Substitutions in a helical minibinder against a DinB-like domain

A binder for this DinB-like domain-containing protein from Sphingobacteriaceae has to cover a chemically mixed surface, where helices and loops place aliphatic and aromatic side chains beside amides and charges. The problem is to bury the nonpolar groups without leaving their polar neighbours unpartnered. All structures and outcomes described here are computed, and none rests on a binding measurement.

Target sequence: MSNLLIQNLVKQLQDVQDGDLWLDENFIKKIDTLTPEQALTRPIPDIHSVAEIVSHLLEWRRDCIRKLQGQKSTLTIESNENWRSNNELKQIGWKKLKDDFYASQYHLIRLIEIRDDAFLAQECGTYTFQALLEGMIHHDLYHLGQIGISIKLLKVHGLLK

Starting sequence of the 81-residue binder: SLTDEEYLLLLQFQSQIIAFFVEEYSDAEELGFDEELLEEFLEIVREKLRAKGISEENIDIILDYLTLFASDFFRMIDEYR

Folding the sequences together gives this model.
């Protein structure tokens, strides 16, 4: 009983990455087989590329990890790291970005799986750690939906089968 | 009332409805509460909960909570952008 909420958060973080969601979709299924060209192409000019979305998710996850470790969090919506450009992401490389993204989820899970439910009630700034972690899961799922949109548009434009 | 297992399942489906709405709304001309789309997701949930042997009464409770969560969907989207 003392860690049921922790185990549920861990399960959800695992499932969004490579587990069993609605209609059997997760990050790995959506993005793992994308080529660098597919990941770094905006499907239309006003919609972010998959790589831009993955970089955005990675940076906010890193910010969450810093908060969990008691470190200062400096990421804001105005930070360049919030939305790196495709040109910067091409220099980093899709494989490295993808591998860092996958590894960050395992890092996040390792930080919380050793905790109990009492930890979730502790305050992290103006909200609890429960609110922080639930927000991260909801943020992942929001952008997983947007990645689905981007992939659908890549197919319509003939960049993906 | 819901068991612990049923409550944890509610939390899982509550999160998952987000991805469903975002991706499915890509085909709509305007973003808004869509009762048909909600009912499509709730039917999927109902079948999964039946497969786990959960009573129809508790399934209805879970679906009611999911409906309340979905009604706040636009506010949530703005928080995640």
């Amino acid at each position: 009983m003392s860690n049921l909420l922790i185990q549920n958060l861990v399960k959800q973080l695992q499932d969004v990455q490579d587990g069993d969601l609605w209609l059997d979709e997760n990050f790995i299924k959506k993005i793992d087989t994308l080529t660098p060209e597919q990941a770094l192409t905006r499907p239309i000019p006003d919609i972010h590329s998959v790589a831009e979305i993955v970089s955005h998710l990675l940076e906010w996850r890193r910010d969450c990890i810093r908060k969990l470790q008691g470190q200062k969090s400096t990421l804001t919506i105005e930070s360049n790291e919030n939305w790196r450009s495709n040109n910067e992401l091409k220099q980093i490389g899709w494989k490295k970005l993808k591998d860092d993204f996958y590894a960050s989820q395992y890092h996040l899970i390792r930080l919380i799986e050793i905790r109990d439910d009492a930890f979730l009630a502790q305050e992290c700034g103006t909200y609890t750690f429960q609110a922080l972690l639930e927000g991260m899961i909801h943020h992942d799922l929001y952008h997983l939906g947007q990645i689905g949109i981007s992939i659908k548009l890549l197919k319509v434009h003939g960049l993906l089968k | 009332s819901l068991t612990d297992e049923e409550y944890l399942l509610l939390l899982q489906f509550q999160s998952q409805i987000i991805a469903f709405f975002v991706e499915e709304y890509s085909d709509a001309e305007e973003l808004g509460f869509d009762e048909e789309l909600l009912e499509e997701f709730l039917e999927i949930v109902r079948e999964k909960l039946r497969a786990k042997g959960i009573s129809e009464e508790n399934i209805d409770i879970i679906l009611d909570y999911l409906t309340l969560f979905a009604s706040d969907f636009f506010r949530m989207i703005d928080e995640y952008r």

Initially the binder docks mainly through its first helix. Substitutions always refer to the binder, and each design is compared with the parent sequence, meaning the best one so far.

1. S15M+S26V+D27R is predicted to diminish binding greatly. In the parent sequence, binder S15 hydrogen-bonds to target Q12 and H138, while the loop residues S26 and D27 lie against target I149 and near K152, respectively. Methionine cannot replace the hydroxyl, but without a reliable pose no single substitution can be blamed.

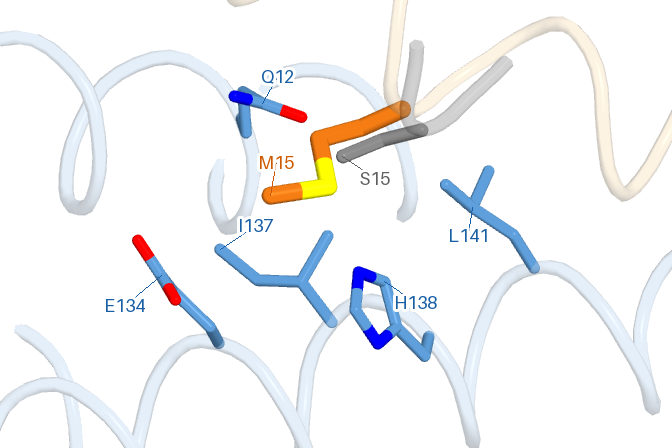
S15M beside target Q12, H138 and L141, with the old side chain gray, the new one orange and target residues blue. Dashes in these pictures mark polar contacts in a single prediction; the description keeps to bonds found in a majority of the models.

2. With L8Q+E23G, predicted binding is sharply reduced, and the docking is uncertain. Binder L8 ordinarily rests on target N8, and E23 forms a salt bridge with target K30 while covering G145 and G148. Glycine removes that side chain and may also loosen the first helix.

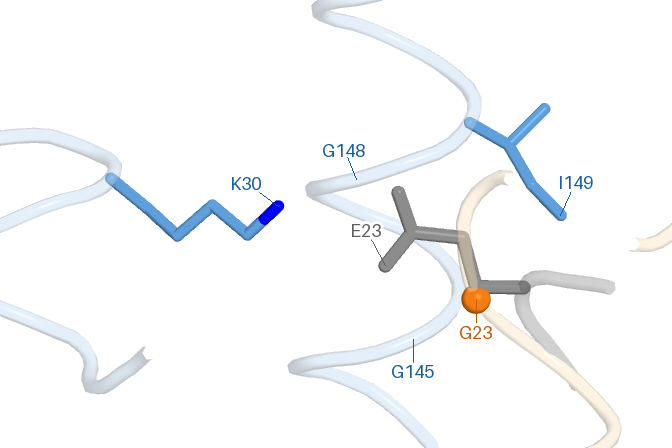
E23G laid onto the earlier pose, with target K30, G145 and G148.

3. F20L leaves predicted binding essentially unchanged. The phenylalanine lies against target W22, whereas leucine meets the adjacent L23. One nonpolar contact replaces another, suggesting that this first-helix position does not need a ring.

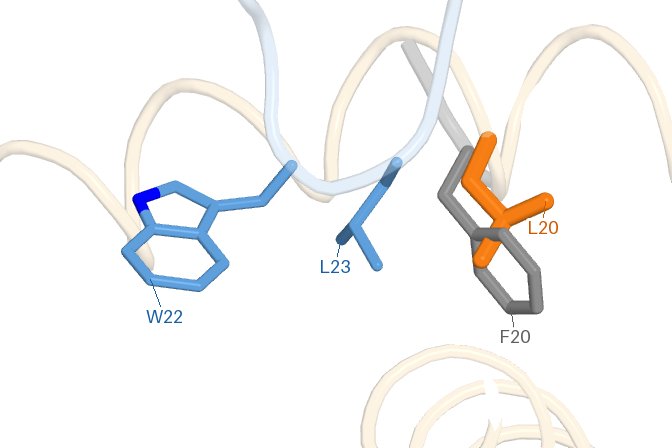
F20L with target W22 and L23.

4. L11Y+S26E+F41D is predicted to diminish binding severely, and no dependable complex emerges. Binder L11 only grazes target N8 and Q12, but S26 contacts target I149 and F41, in the second helix, contacts W22. Placing carboxylates at two hydrophobic contacts is a plausible cause, although the larger tyrosine could contribute.

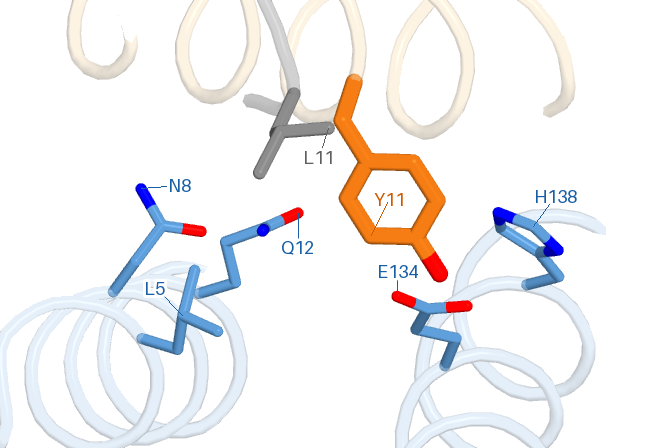
L11Y with target N8, Q12 and H138.

5. Predicted binding is about the same with E23Q. The salt bridge to target K30 becomes a hydrogen bond, and packing on target G145 and G148 persists. Length and polarity thus seem to matter more here than charge.

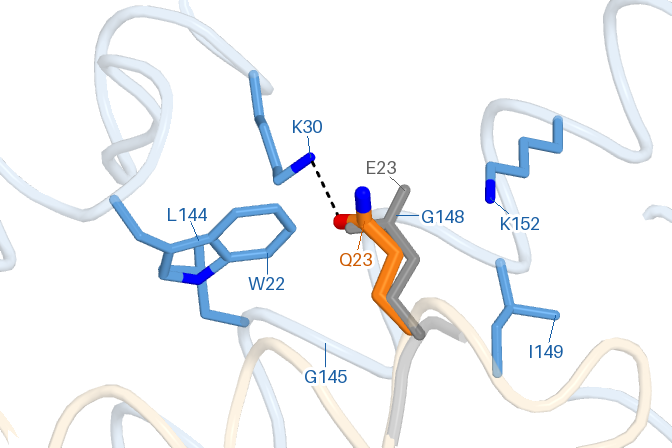
E23Q with target K30, G145 and G148.

6. For Q16R+S26R, predicted binding is reduced. Binder Q16 contacts target L21 and hydrogen-bonds to the W22 backbone; arginine keeps the L21 contact but bonds instead to target D15 and the D20 backbone. Binder R26 loses hold of target I149, and E23 now approaches the like-charged target D24. The new salt bridge apparently fails to compensate.

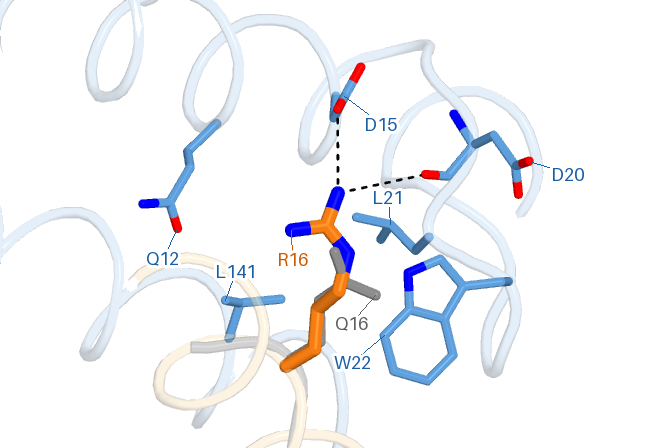
Q16R with target D15, D20, L21 and W22.

7. L8G+E23L is predicted to diminish binding. Binder G8 trades side-chain packing on target N8 for a backbone hydrogen bond, and L23 settles against target E25, giving up K30 and both glycines. Binder Q12 and Q16 also lose contacts, which suggests that the first helix has shifted.

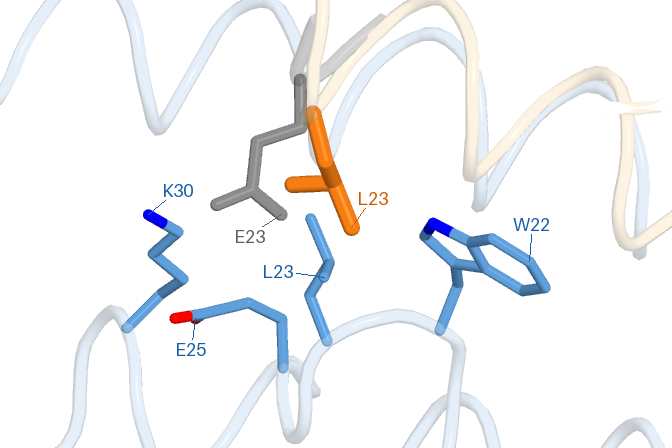
E23L with target E25 and K30, the old binder laid onto the new pose.

8. A19F is predicted to boost binding. Alanine reaches only target L141, whereas the ring also contacts L23, E25, K30, L144 and G145. It appears to fill a hollow between the target's loop and helix, lined by leucines and open above the glycine. Binder L9 and Q12 also engage target W22, though I18 and E23 each lose a contact. This design becomes the parent sequence.

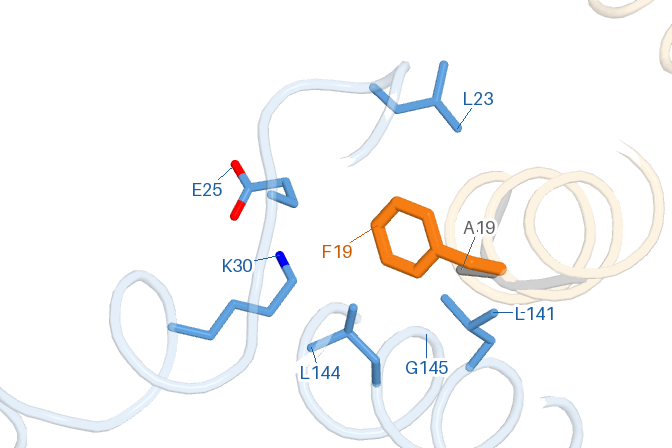
A19F among target L23, E25, K30, L141, L144 and G145.

9. S15Q greatly reduces predicted binding and yields no trustworthy pose. Glutamine can form hydrogen bonds, as the serine does with target Q12 and H138, so its extra length is the likelier difficulty.

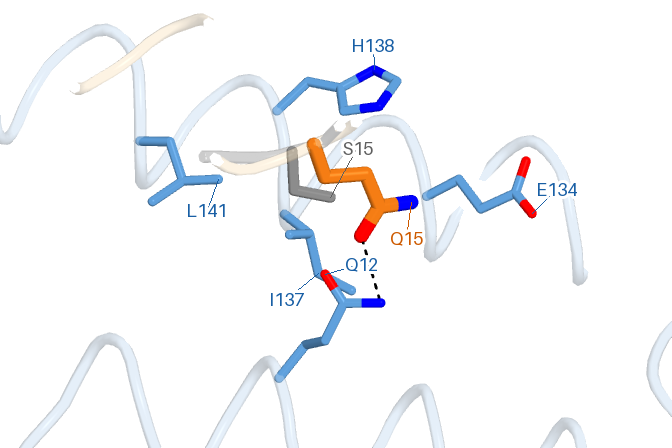
S15Q with target Q12, H138 and L141.

10. Predicted binding hardly changes with L31S. This binder loop position loses its packing on target Y142, while E23 gains contact with target K152. The leucine seems dispensable, and the parent sequence is retained.

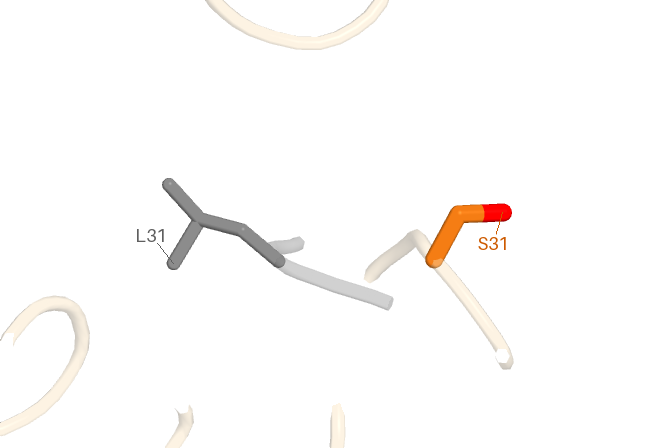
L31S, with the old binder laid onto the new pose and no target residue close enough to draw.

11. With Q12E+L31P, predicted binding is improved. Binder E12 keeps the glutamine's hydrogen bonds to target N8 and W22 and adds a salt bridge to K11, although the like-charged target D15 is close. Binder P31 only brushes target Y142. The salt bridge is an attractive explanation, but proline might also help by stiffening the loop. Both substitutions are carried forward.

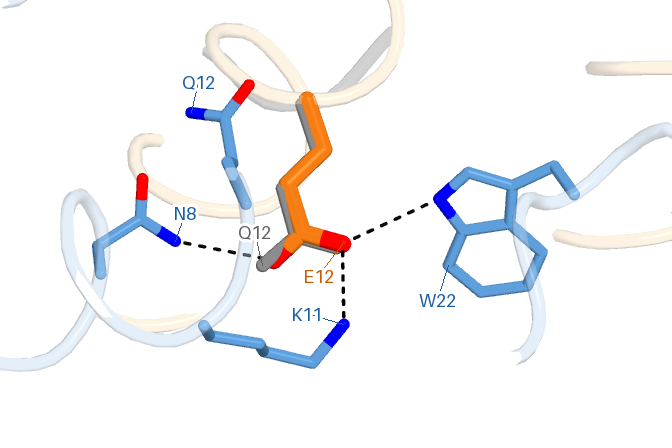
Q12E with target N8, K11, Q12 and W22.

12. L8M+L11A+I18M is predicted to diminish binding strongly, with no credible docking. In the parent sequence, binder L8 meets target N8, L11 is marginal, and I18 fits against target H138, L141 and Y142. A flexible methionine may fill that last site less well than branched isoleucine, though its effect is not isolated.

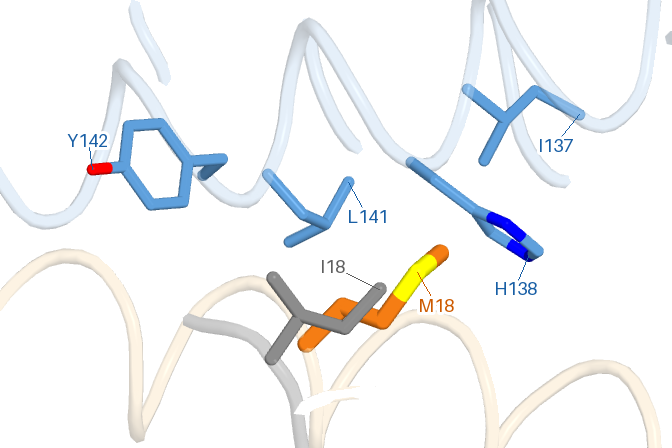
I18M laid onto the earlier pose, with target H138, L141 and Y142.

13. Predicted binding is much reduced by E23Q+I44S+K48F. Binder Q23 makes only glancing contact with target K30, G145 and K152, and F19 also loses K30. In the second helix, S44 meets target W22 where isoleucine met L23, and F48 stays on W22. Since E23Q alone is tolerated in an earlier parent sequence, the second-helix changes may be responsible.

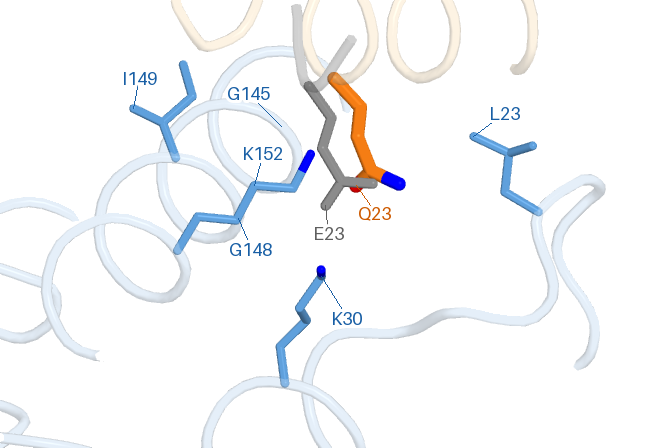
E23Q with target L23, K30, G145 and K152.

14. E23D+K48M+F69H also brings a large reduction in predicted binding. The shorter aspartate loses the salt bridge to target K30 and the packing on both glycines. Binder M48 remains on target W22, but H69, in the third helix, gives up the phenylalanine's contact with target H138. Lost reach at either end could explain the result.

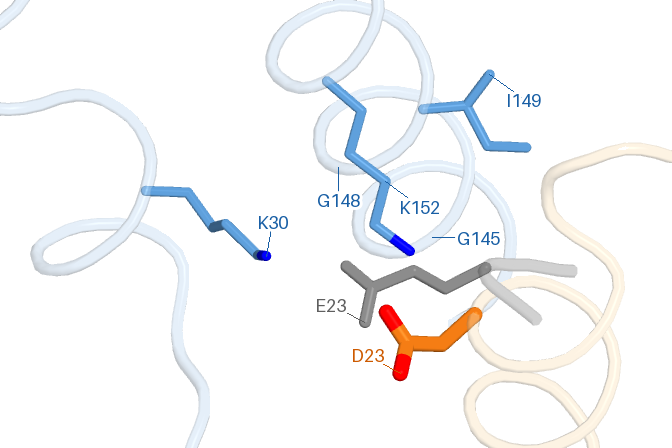
E23D with target K30, G145, G148 and K152.

15. F13L+E24N+I77V is predicted to boost binding. Binder L13 still lies on target W22, N24 remains peripheral to target K152, and V77 largely withdraws from target Y142. Binder L49 now joins W22, and S15 exchanges its hydrogen bond to target H138 for packing on L141. These mixed changes do not clearly explain the gain. All three substitutions enter the parent sequence.

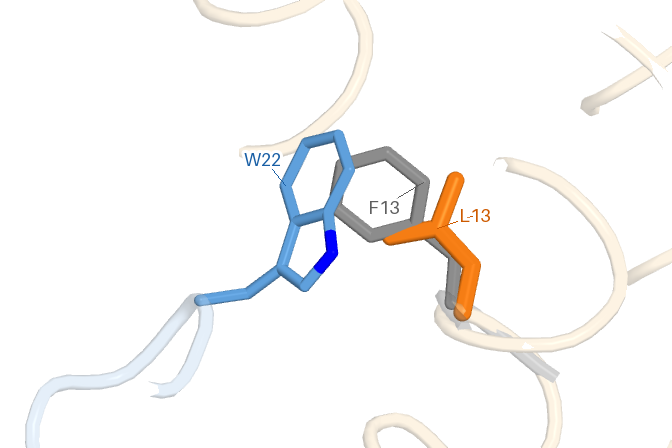
F13L with target W22.

16. With S15R, predicted binding is greatly reduced. Arginine forms a salt bridge with target E134 and a hydrogen bond to N8, but loses the serine's bond to Q12 and its contact with L141. Binder F69 and F73 leave target H138 and Y142. As with the methionine and glutamine designs, the likely problem is too much bulk for a tight site.

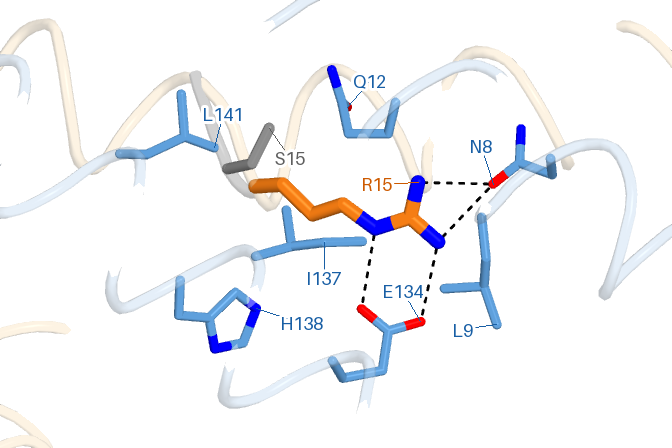
S15R with target N8, Q12, E134 and H138.

17. E29V+D60E+V77P leaves predicted binding effectively unchanged. Valine removes a like-charge pairing between the binder loop and target D46, but scarcely contacts D46 or I47. Neither E60 nor P77, both in the third helix, holds steadily to the target, so these positions appear peripheral. The substitutions are not kept.

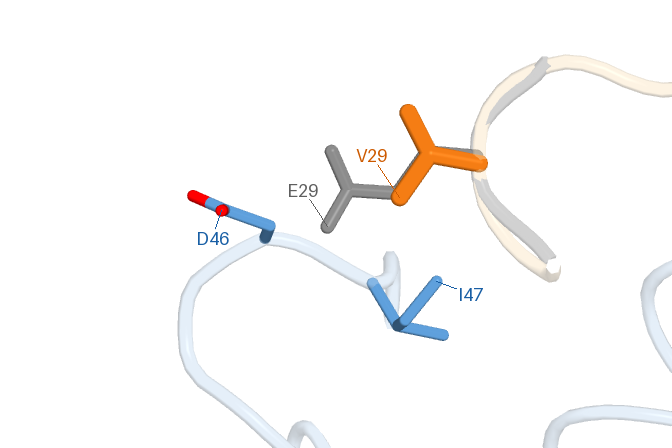
E29V with target D46 and I47.

18. E12K is predicted to diminish binding. Lysine gains a salt bridge to target D15 but forfeits the one to K11 and the hydrogen bonds to N8 and W22. This site seems to prefer a hydrogen-bond acceptor, which both glutamate and glutamine provide.

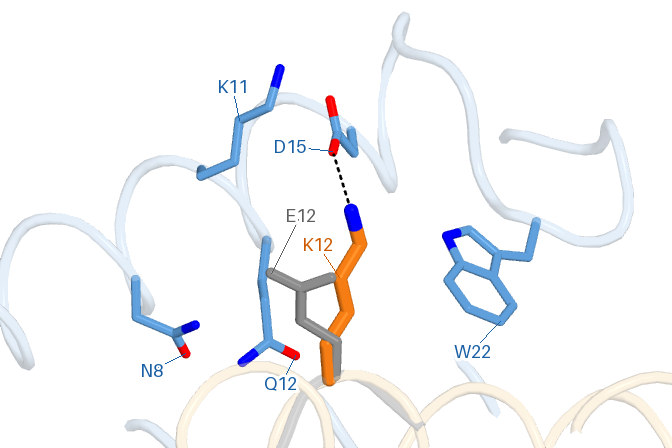
E12K with target N8, K11, D15 and W22.

The best design overall is design 15, which carries Q12E+F13L+A19F+E24N+L31P+I77V. Its interface is modelled with confidence, and its predicted binding is greatly improved over the start.

Final sequence: SLTDEEYLLLLELQSQIIFFFVENYSDAEEPGFDEELLEEFLEIVREKLRAKGISEENIDIILDYLTLFASDFFRMVDEYR

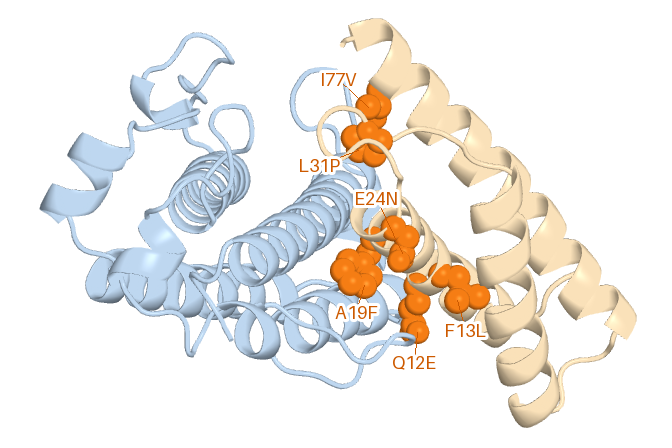
The final complex, with the target pale blue, the binder pale orange and side chains that differ from the start as orange spheres.

The predictions favor a binder whose first helix carries the interface. Position 19 suits a large hydrophobic ring between target L23, L141 and L144, while position 15 should stay small, like serine. Position 12 suits glutamate facing target N8, K11 and W22, and position 23 a long polar side chain, glutamate or glutamine, that reaches target K30. Around these, binder L9, L13, Q16 and the second helix enclose target W22, and I18, V22, F69 and F73 cover target H138 and Y142, although their individual contributions are untested. Positions 20 and 31 tolerate some variation.

The clearest features to avoid are bulk at binder position 15 and lysine at 12, even where they offer a new salt bridge. Shortening position 23 or putting polar groups at 41, 44 or 69 also looks unfavorable, though that evidence comes only from combined substitutions.